Designing an antibody Fv against a DUF2642 protein

The target is a DUF2642 domain-containing protein from Bacillota, possibly one domain of a longer protein. The site is a surface of beta strands and adjoining loops, where hydrophobic side chains lie alongside polar and charged ones.

Target sequence: MMRNGMYSQGTQSGPMNVVVVEPYVYAALHNLIGKRVVLDTTRGSVSGIVMDAKPDHVVIKEHDSAFFVRIREIVWIMPEN

Starting Fv: VH: QVQLQESGPGLVKPSETLSLTCTVSGFSISNYPWHWVRQAPGKGLEWLGVIVNTGYTNYNTPFTSRLTISVDTSKNQFSLKLSSVTAADTAVYYCARMGTPYADHWGQGTLVTVSS VL: EIVLTQSPDFQSVTPKEKVTITCRASQSVYHRLHWYQQKPDQSPKLLIKHTDELVSGIPSRFSGSGSGTDFTLTINSLEAEDAATYYCQQYGNRPLTFGQGTKLEIK

Predicted complex (target, then binder):
Amino acid sequence: MMRNGMYSQGTQSGPMNVVVVEPYVYAALHNLIGKRVVLDTTRGSVSGIVMDAKPDHVVIKEHDSAFFVRIREIVWIMPEN
Amino acid sequence: QVQLQESGPGLVKPSETLSLTCTVSGFSISNYPWHWVRQAPGKGLEWLGVIVNTGYTNYNTPFTSRLTISVDTSKNQFSLKLSSVTAADTAVYYCARMGTPYADHWGQGTLVTVSS
Amino acid sequence: EIVLTQSPDFQSVTPKEKVTITCRASQSVYHRLHWYQQKPDQSPKLLIKHTDELVSGIPSRFSGSGSGTDFTLTINSLEAEDAATYYCQQYGNRPLTFGQGTKLEIK
């Protein structure tokens, strides 16, 4: 029987929890599924259709290719339509 | 309708700081990334950098030590400062809302001459 | 840094002819390339976005194609008003870079 972080085993909570880093960005991207966006990333921009959104990445279809963009790399999101 | 207008001194002495302001009308500066681009006489276009209203900036590599782009949301303006200028910095300077699919808006450009 | 090399640097052309301008990137930019037109003493104007998407209000004689490292701007029947300098610009990787420009003049 364990309490806070003083001496807590993960036995009842299971493996180390993965925290959604930016839940509001993820929710915004999820609401944009099927819509065209421009995503600015730390390396450059991607423009295409949001195919899927997961807690740590978004999938953009740009022409014939799918690009998996880590949410932590996104600087801004611009809906096109 | 969105309009951008550059303003600032047209003549700057070598080693001093070039300072320009872009005034945006017809659109809130808080909603877009904003760019500076320059063009030396008779030469091509050169991207200088971008700012987002949150203060995020990214600068072209040769300028990282000399360039500062800032935003003033209360005035709907963004600005450029380029320090330690030389004659090589003589150019027409454009502010722009570029790199987004719907919105290619450029200022008319302002010539800045670096001369003694 | 991604270098964009345009070809040719200059071309003198006759009205009604088909004009082709190329842009080669030093590394793949996928489809992340724009084309701009700049007339003397004017600001650049976006013609083609995302390699092949014609911007609203731009005449349909303009088209773009390509992917990866090789891109083409085509003017299918040149008009006198198309005399200008044309630039490609990539946005796939920072810093954003432009090609050196292609100047078209009318014979």

Binder residues carry the prefix H: for the heavy chain or L: for the light chain, and target residues have no prefix. Numbering runs sequentially along each chain and follows no antibody scheme. All structures and binding effects here are predicted, not measured. Each candidate makes one mutation in the parent, the best design up to that point.

1. Q: L:R94, in CDR-L3, forms a salt bridge with D40, hydrogen-bonds to the T41 backbone, and lies against R43, pairing with it backbone to backbone. Does the L:R94L candidate lose affinity? A: Yes, the predicted loss is large, and the parent stays. No reliable binding pose emerges. Leucine has neither a charge nor a side-chain hydrogen-bond donor, so it probably leaves D40 and the T41 backbone without a partner.

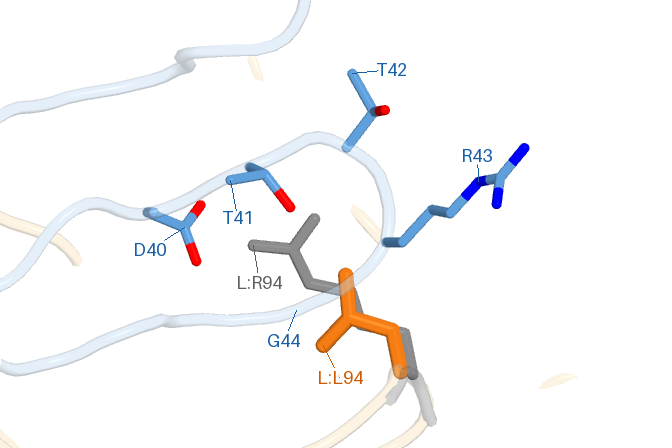
L:R94L is overlaid on the parent's pose, with the old side chain in gray, the new one in orange and target residues D40 to G44 in blue. Each close-up shows one of several predicted models, with close polar atoms joined by dashes; the text goes by what most predictions agree on, which may be fewer bonds.

2. Q: L:H50, in CDR-L2, rests on S47 and hydrogen-bonds to both S47 and E80. Would L:H50W be preferred over the parent? A: No, the parent is predicted to bind better. The candidate cannot be placed on the target with confidence. Histidine is compact and can both donate and accept hydrogen bonds, whereas the larger tryptophan ring is only a donor and may fit this polar spot poorly.

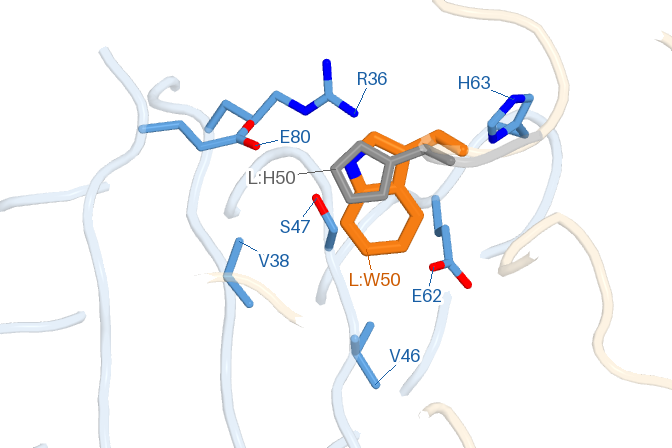
L:H50W is overlaid on the parent's pose, near target residues including R36, S47 and E80.

3. Q: L:G92, in CDR-L3, only grazes R43, G44 and S45. How would L:G92W change the interaction? A: It is expected to weaken it greatly. With no dependable model of the complex, the cause is uncertain. The flanking residues L:Y91 and L:R94 both bond to the target's backbone, and such a close approach probably leaves little room for an indole ring.

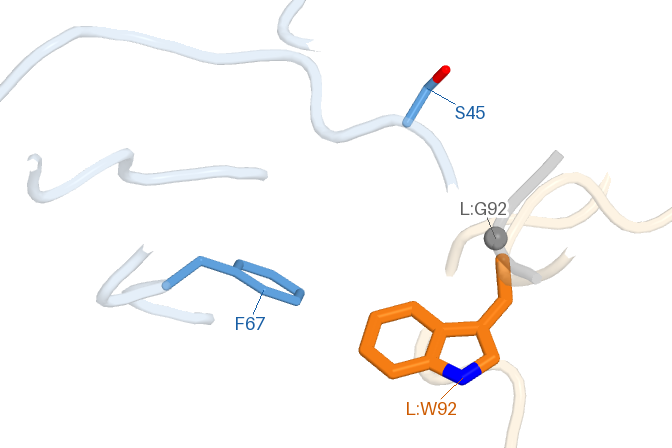
L:G92W is shown with target residues S45 and F67.

4. Q: L:R32, in CDR-L1, lies against E62 and F67 and forms a salt bridge with E62. If the bar is a binder at least as good as the parent, does L:R32Y clear it? A: No, its predicted binding falls far short. Its position on the target is unresolved. Tyrosine could in principle meet the F67 ring, but it cannot balance the charge of E62, which suggests that the salt bridge matters.

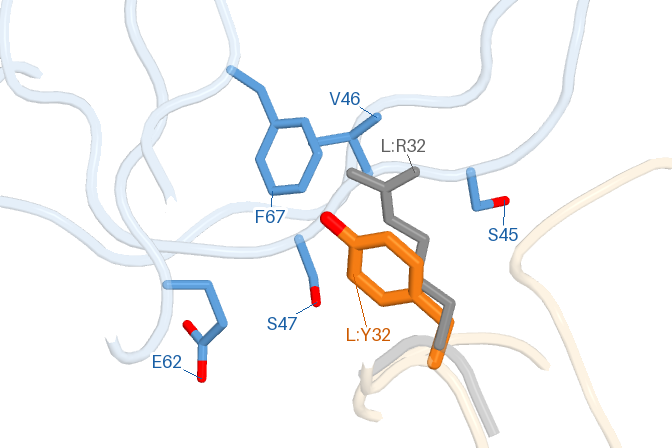
L:R32Y is shown with target residues S45 to S47, E62 and F67.

5. Q: L:R94K replaces the CDR-L3 arginine that engages D40, T41 and R43. Is this mutation affinity-enhancing, affinity-reducing or neutral? A: It is predicted to be affinity-enhancing, and the candidate becomes the parent. Lysine keeps the D40 salt bridge, the hydrogen bonds to the T41 and R43 backbones and the packing against R43, and it adds contact with G44. Its smaller charged tip may settle against this turn more easily than arginine's broad guanidinium group.

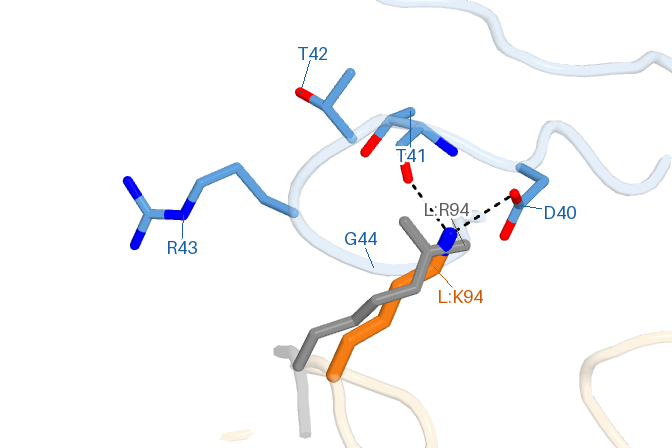
L:R94K is shown with target residues D40 to G44.

6. Q: In this parent, L:R32 still touches E62 and pairs with its charge. Would L:R32N compromise the binder's hold? A: Yes, severely, according to the prediction. No trustworthy pose is found. Asparagine is polar but short and neutral. Since a large neutral residue and a small one both fare badly, arginine's positive charge, delivered at sufficient reach, is probably what E62 needs.

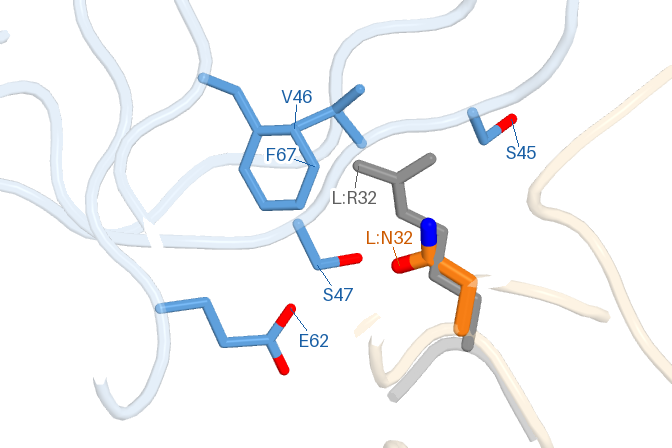
L:R32N is shown with target residues S45 to S47, E62 and F67.

7. Q: L:H31, in CDR-L1, leans against the target's H63. Does the L:H31D candidate lose affinity? A: Yes, computed affinity drops sharply. The modelled complex is too uncertain to reveal new contacts. Aspartate removes the ring that meets H63 and brings a negative charge near E62, and either change could be responsible.

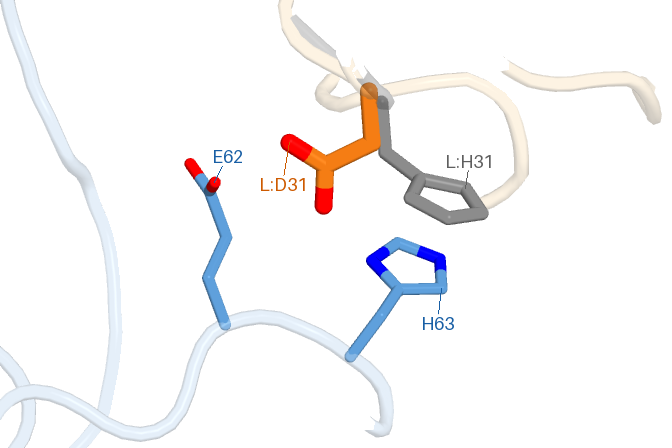
L:H31D is overlaid on the parent's pose, beside target residues E62 and H63.

8. Q: H:Y32, in CDR-H1, packs against M78. Would H:Y32A be preferred over the parent? A: Yes, it is predicted to bind far better, and it is carried forward alongside L:R94K. Alanine only brushes M78, but H:T100 in CDR-H3 now packs against that methionine, and L:H50 gains close contact with S47. The tyrosine may have been holding neighboring loops away from the target, so a residue that makes a contact can still obstruct a better fit.

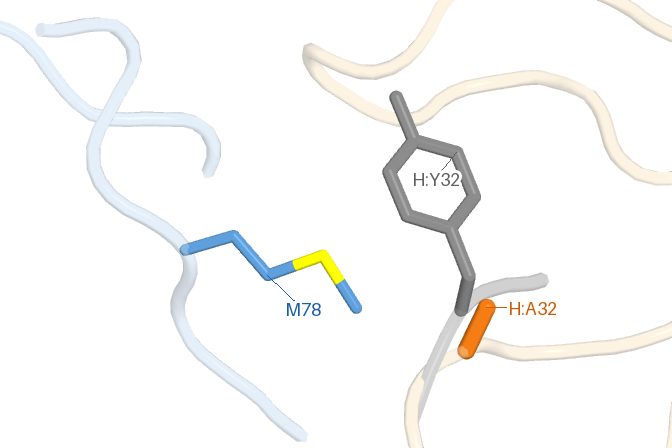
H:Y32A is shown with target residue M78.

9. Q: L:K94 pairs with D40, bonds to the backbones of T41 and R43, and lies along R43 and G44. How would L:K94T change the interaction? A: It would weaken the predicted interaction greatly, so lysine stays. No convincing bound arrangement appears. Threonine can form hydrogen bonds, but it probably lacks both the length and the charge to satisfy D40.

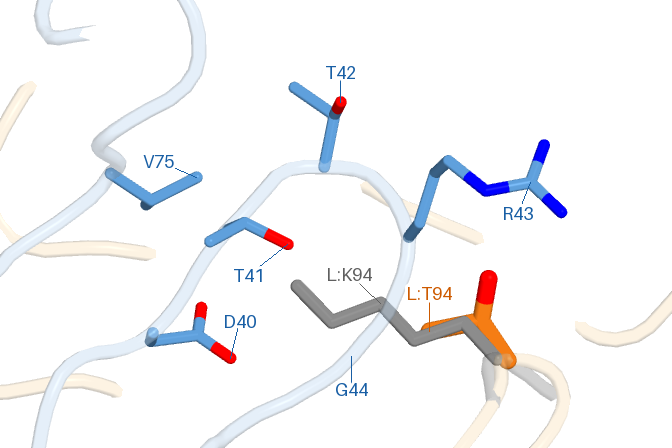
L:K94T is overlaid on the parent's pose, with target residues D40 to G44 and V75.

10. Q: H:P33, in CDR-H1, sits against W76. Does H:P33F at least match the parent? A: No, its computed binding is far below that bar. The candidate has no well-defined pose. Proline offers a compact nonpolar ring that suits a tryptophan surface, and it also restrains its own loop. Phenylalanine may crowd W76 while giving up that restraint.

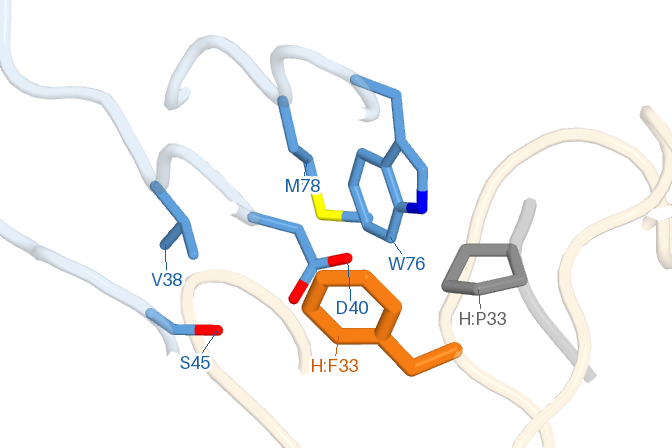
H:P33F is shown with target residues including V38, W76 and M78.

11. Q: L:Y91, in CDR-L3, packs against S45 and shares a backbone-to-backbone hydrogen bond with it. Should L:Y91S be classed as enhancing, reducing or neutral for affinity? A: It is predicted to be strongly reducing. Serine keeps the backbone bond and adds hydrogen bonding to S45, while H:T100 gains contact with V38 and L:Y30 with E62. However, the packing against S45 disappears, H:P101 loses contact with M78 and E80, and H:Y102 leaves M78. The tyrosine ring may help position CDR-H3, and the new contacts apparently cannot repay the lost packing.

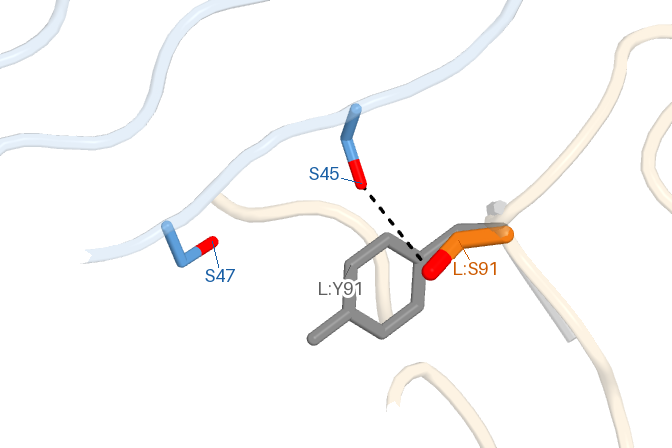
L:Y91S is shown with target residues S45 and S47.

12. Q: L:K94E puts glutamate in place of the lysine that meets D40, T41, R43 and G44. Is it likely to compromise the binder's hold? A: Yes, the hold is expected to be much weaker. No credible pose is obtained, but glutamate would probably repel D40. Of the residues tried here, only the long, positive arginine and lysine support a well-defined complex.

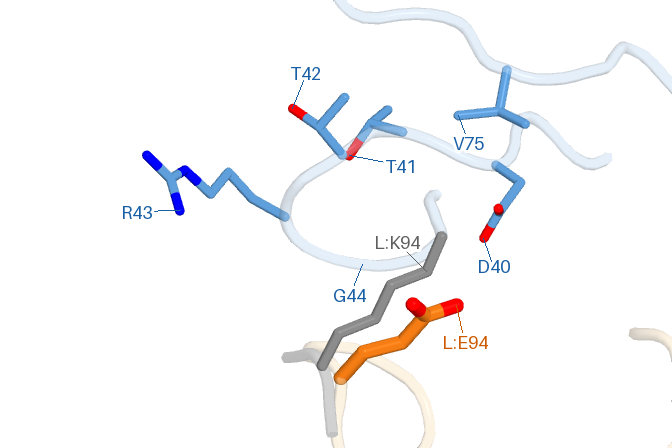
L:K94E is shown with target residues D40 to G44 and V75.

13. Q: L:H31Y replaces the CDR-L1 histidine that touches the target's H63. Does this candidate lose affinity? A: No, predicted affinity is about the same, and the parent is kept. Tyrosine also rests on H63. Next door, L:Y30 gains contact with E62 and H63 and a hydrogen bond to the E62 backbone, while L:R32 loses contact with V46. Set beside the aspartate result, this suggests that an aromatic ring without negative charge is enough here.

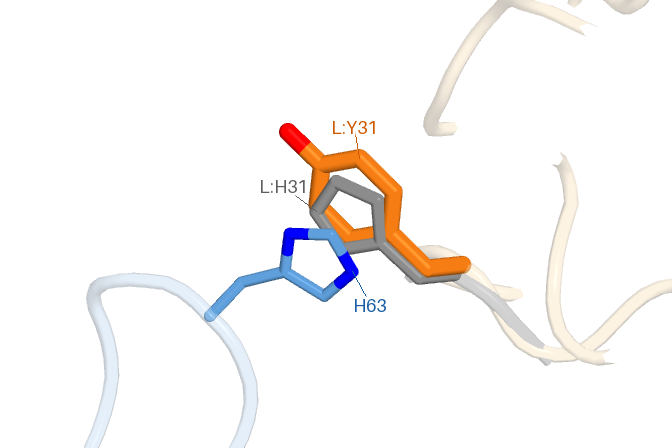
L:H31Y is shown with target residue H63.

14. Q: L:Y30, in CDR-L1, lies against F67. Would L:Y30F be preferred over the parent? A: No, neither is predicted to bind appreciably better, so tyrosine remains. Phenylalanine keeps the F67 contact. Because the two side chains differ only by a hydroxyl group, the ring probably does the useful work.

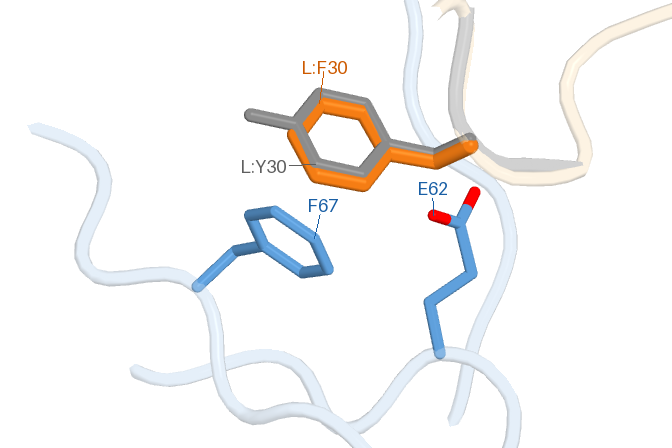
L:Y30F is shown with target residues E62 and F67.

15. Q: H:G99, in CDR-H3, makes only glancing contact with V38 and W76. How would H:G99N change the interaction? A: Modelled binding hardly changes, and the mutation is not kept. Asparagine likewise only skims V38 and W76. Elsewhere, L:H50 gains a hydrogen bond to E80 and H:T100 loses its packing against W76. These shifts may offset each other or simply matter little.

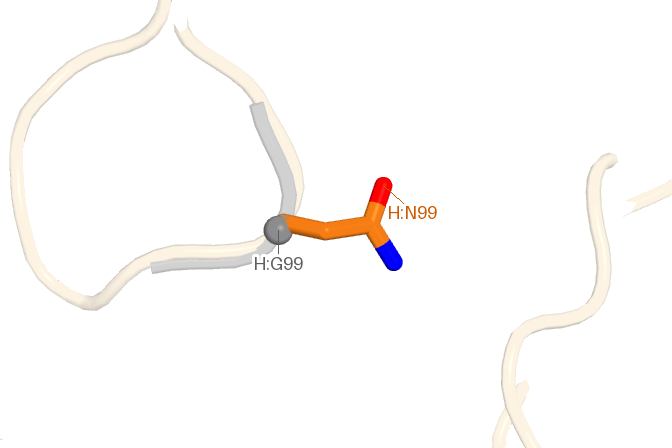
H:G99N is shown with no target residue near enough to be drawn.

The best design overall is candidate 8, which combines L:R94K with H:Y32A. It is predicted to bind far better than the starting Fv, and its interface is modelled with confidence.

Final Fv: VH: QVQLQESGPGLVKPSETLSLTCTVSGFSISNAPWHWVRQAPGKGLEWLGVIVNTGYTNYNTPFTSRLTISVDTSKNQFSLKLSSVTAADTAVYYCARMGTPYADHWGQGTLVTVSS VL: EIVLTQSPDFQSVTPKEKVTITCRASQSVYHRLHWYQQKPDQSPKLLIKHTDELVSGIPSRFSGSGSGTDFTLTINSLEAEDAATYYCQQYGNKPLTFGQGTKLEIK

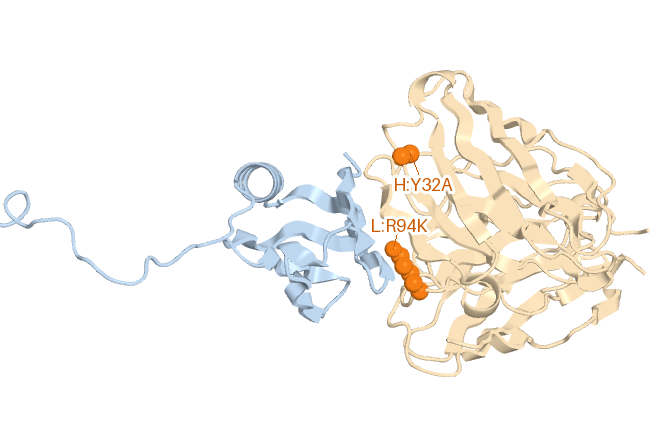
The whole final complex is shown with the target in pale blue, the binder in pale orange and the side chains from L:R94K and H:Y32A as orange spheres.

On the light chain, the predictions favor long, positive side chains facing the target's acidic residues: L:K94 for D40, with arginine as second choice, and L:R32 for E62. They also favor a CDR-L3 that pairs with the backbones of R43 and S45, keeping the ring of L:Y91 and the small size of L:G92. In CDR-L1, aromatic rings suit the surface, with tyrosine or phenylalanine at L:30 against F67 and histidine or tyrosine at L:31 against the target's H63. The compact L:H50 suits S47. Salt bridges from L:K49 to E80 and from L:E53 to R36 also appear in the final model, although no candidate tests them.

On the heavy chain, the predictions favor a close fit over the hydrophobic patch of V38, V75, W76 and M78. H:P33 meets W76, and the small H:A32 appears to let H:T100 join H:P101 and H:Y102 around M78. The untested H:V52 and H:Y56 cover W76 and V75, respectively. Across the interface, the changes the predictions disfavor are neutral or acidic residues at L:94, neutral ones at L:32, aspartate at L:31, loss of the ring at L:91, and bulky aromatics at L:50, L:92, H:32 or H:33.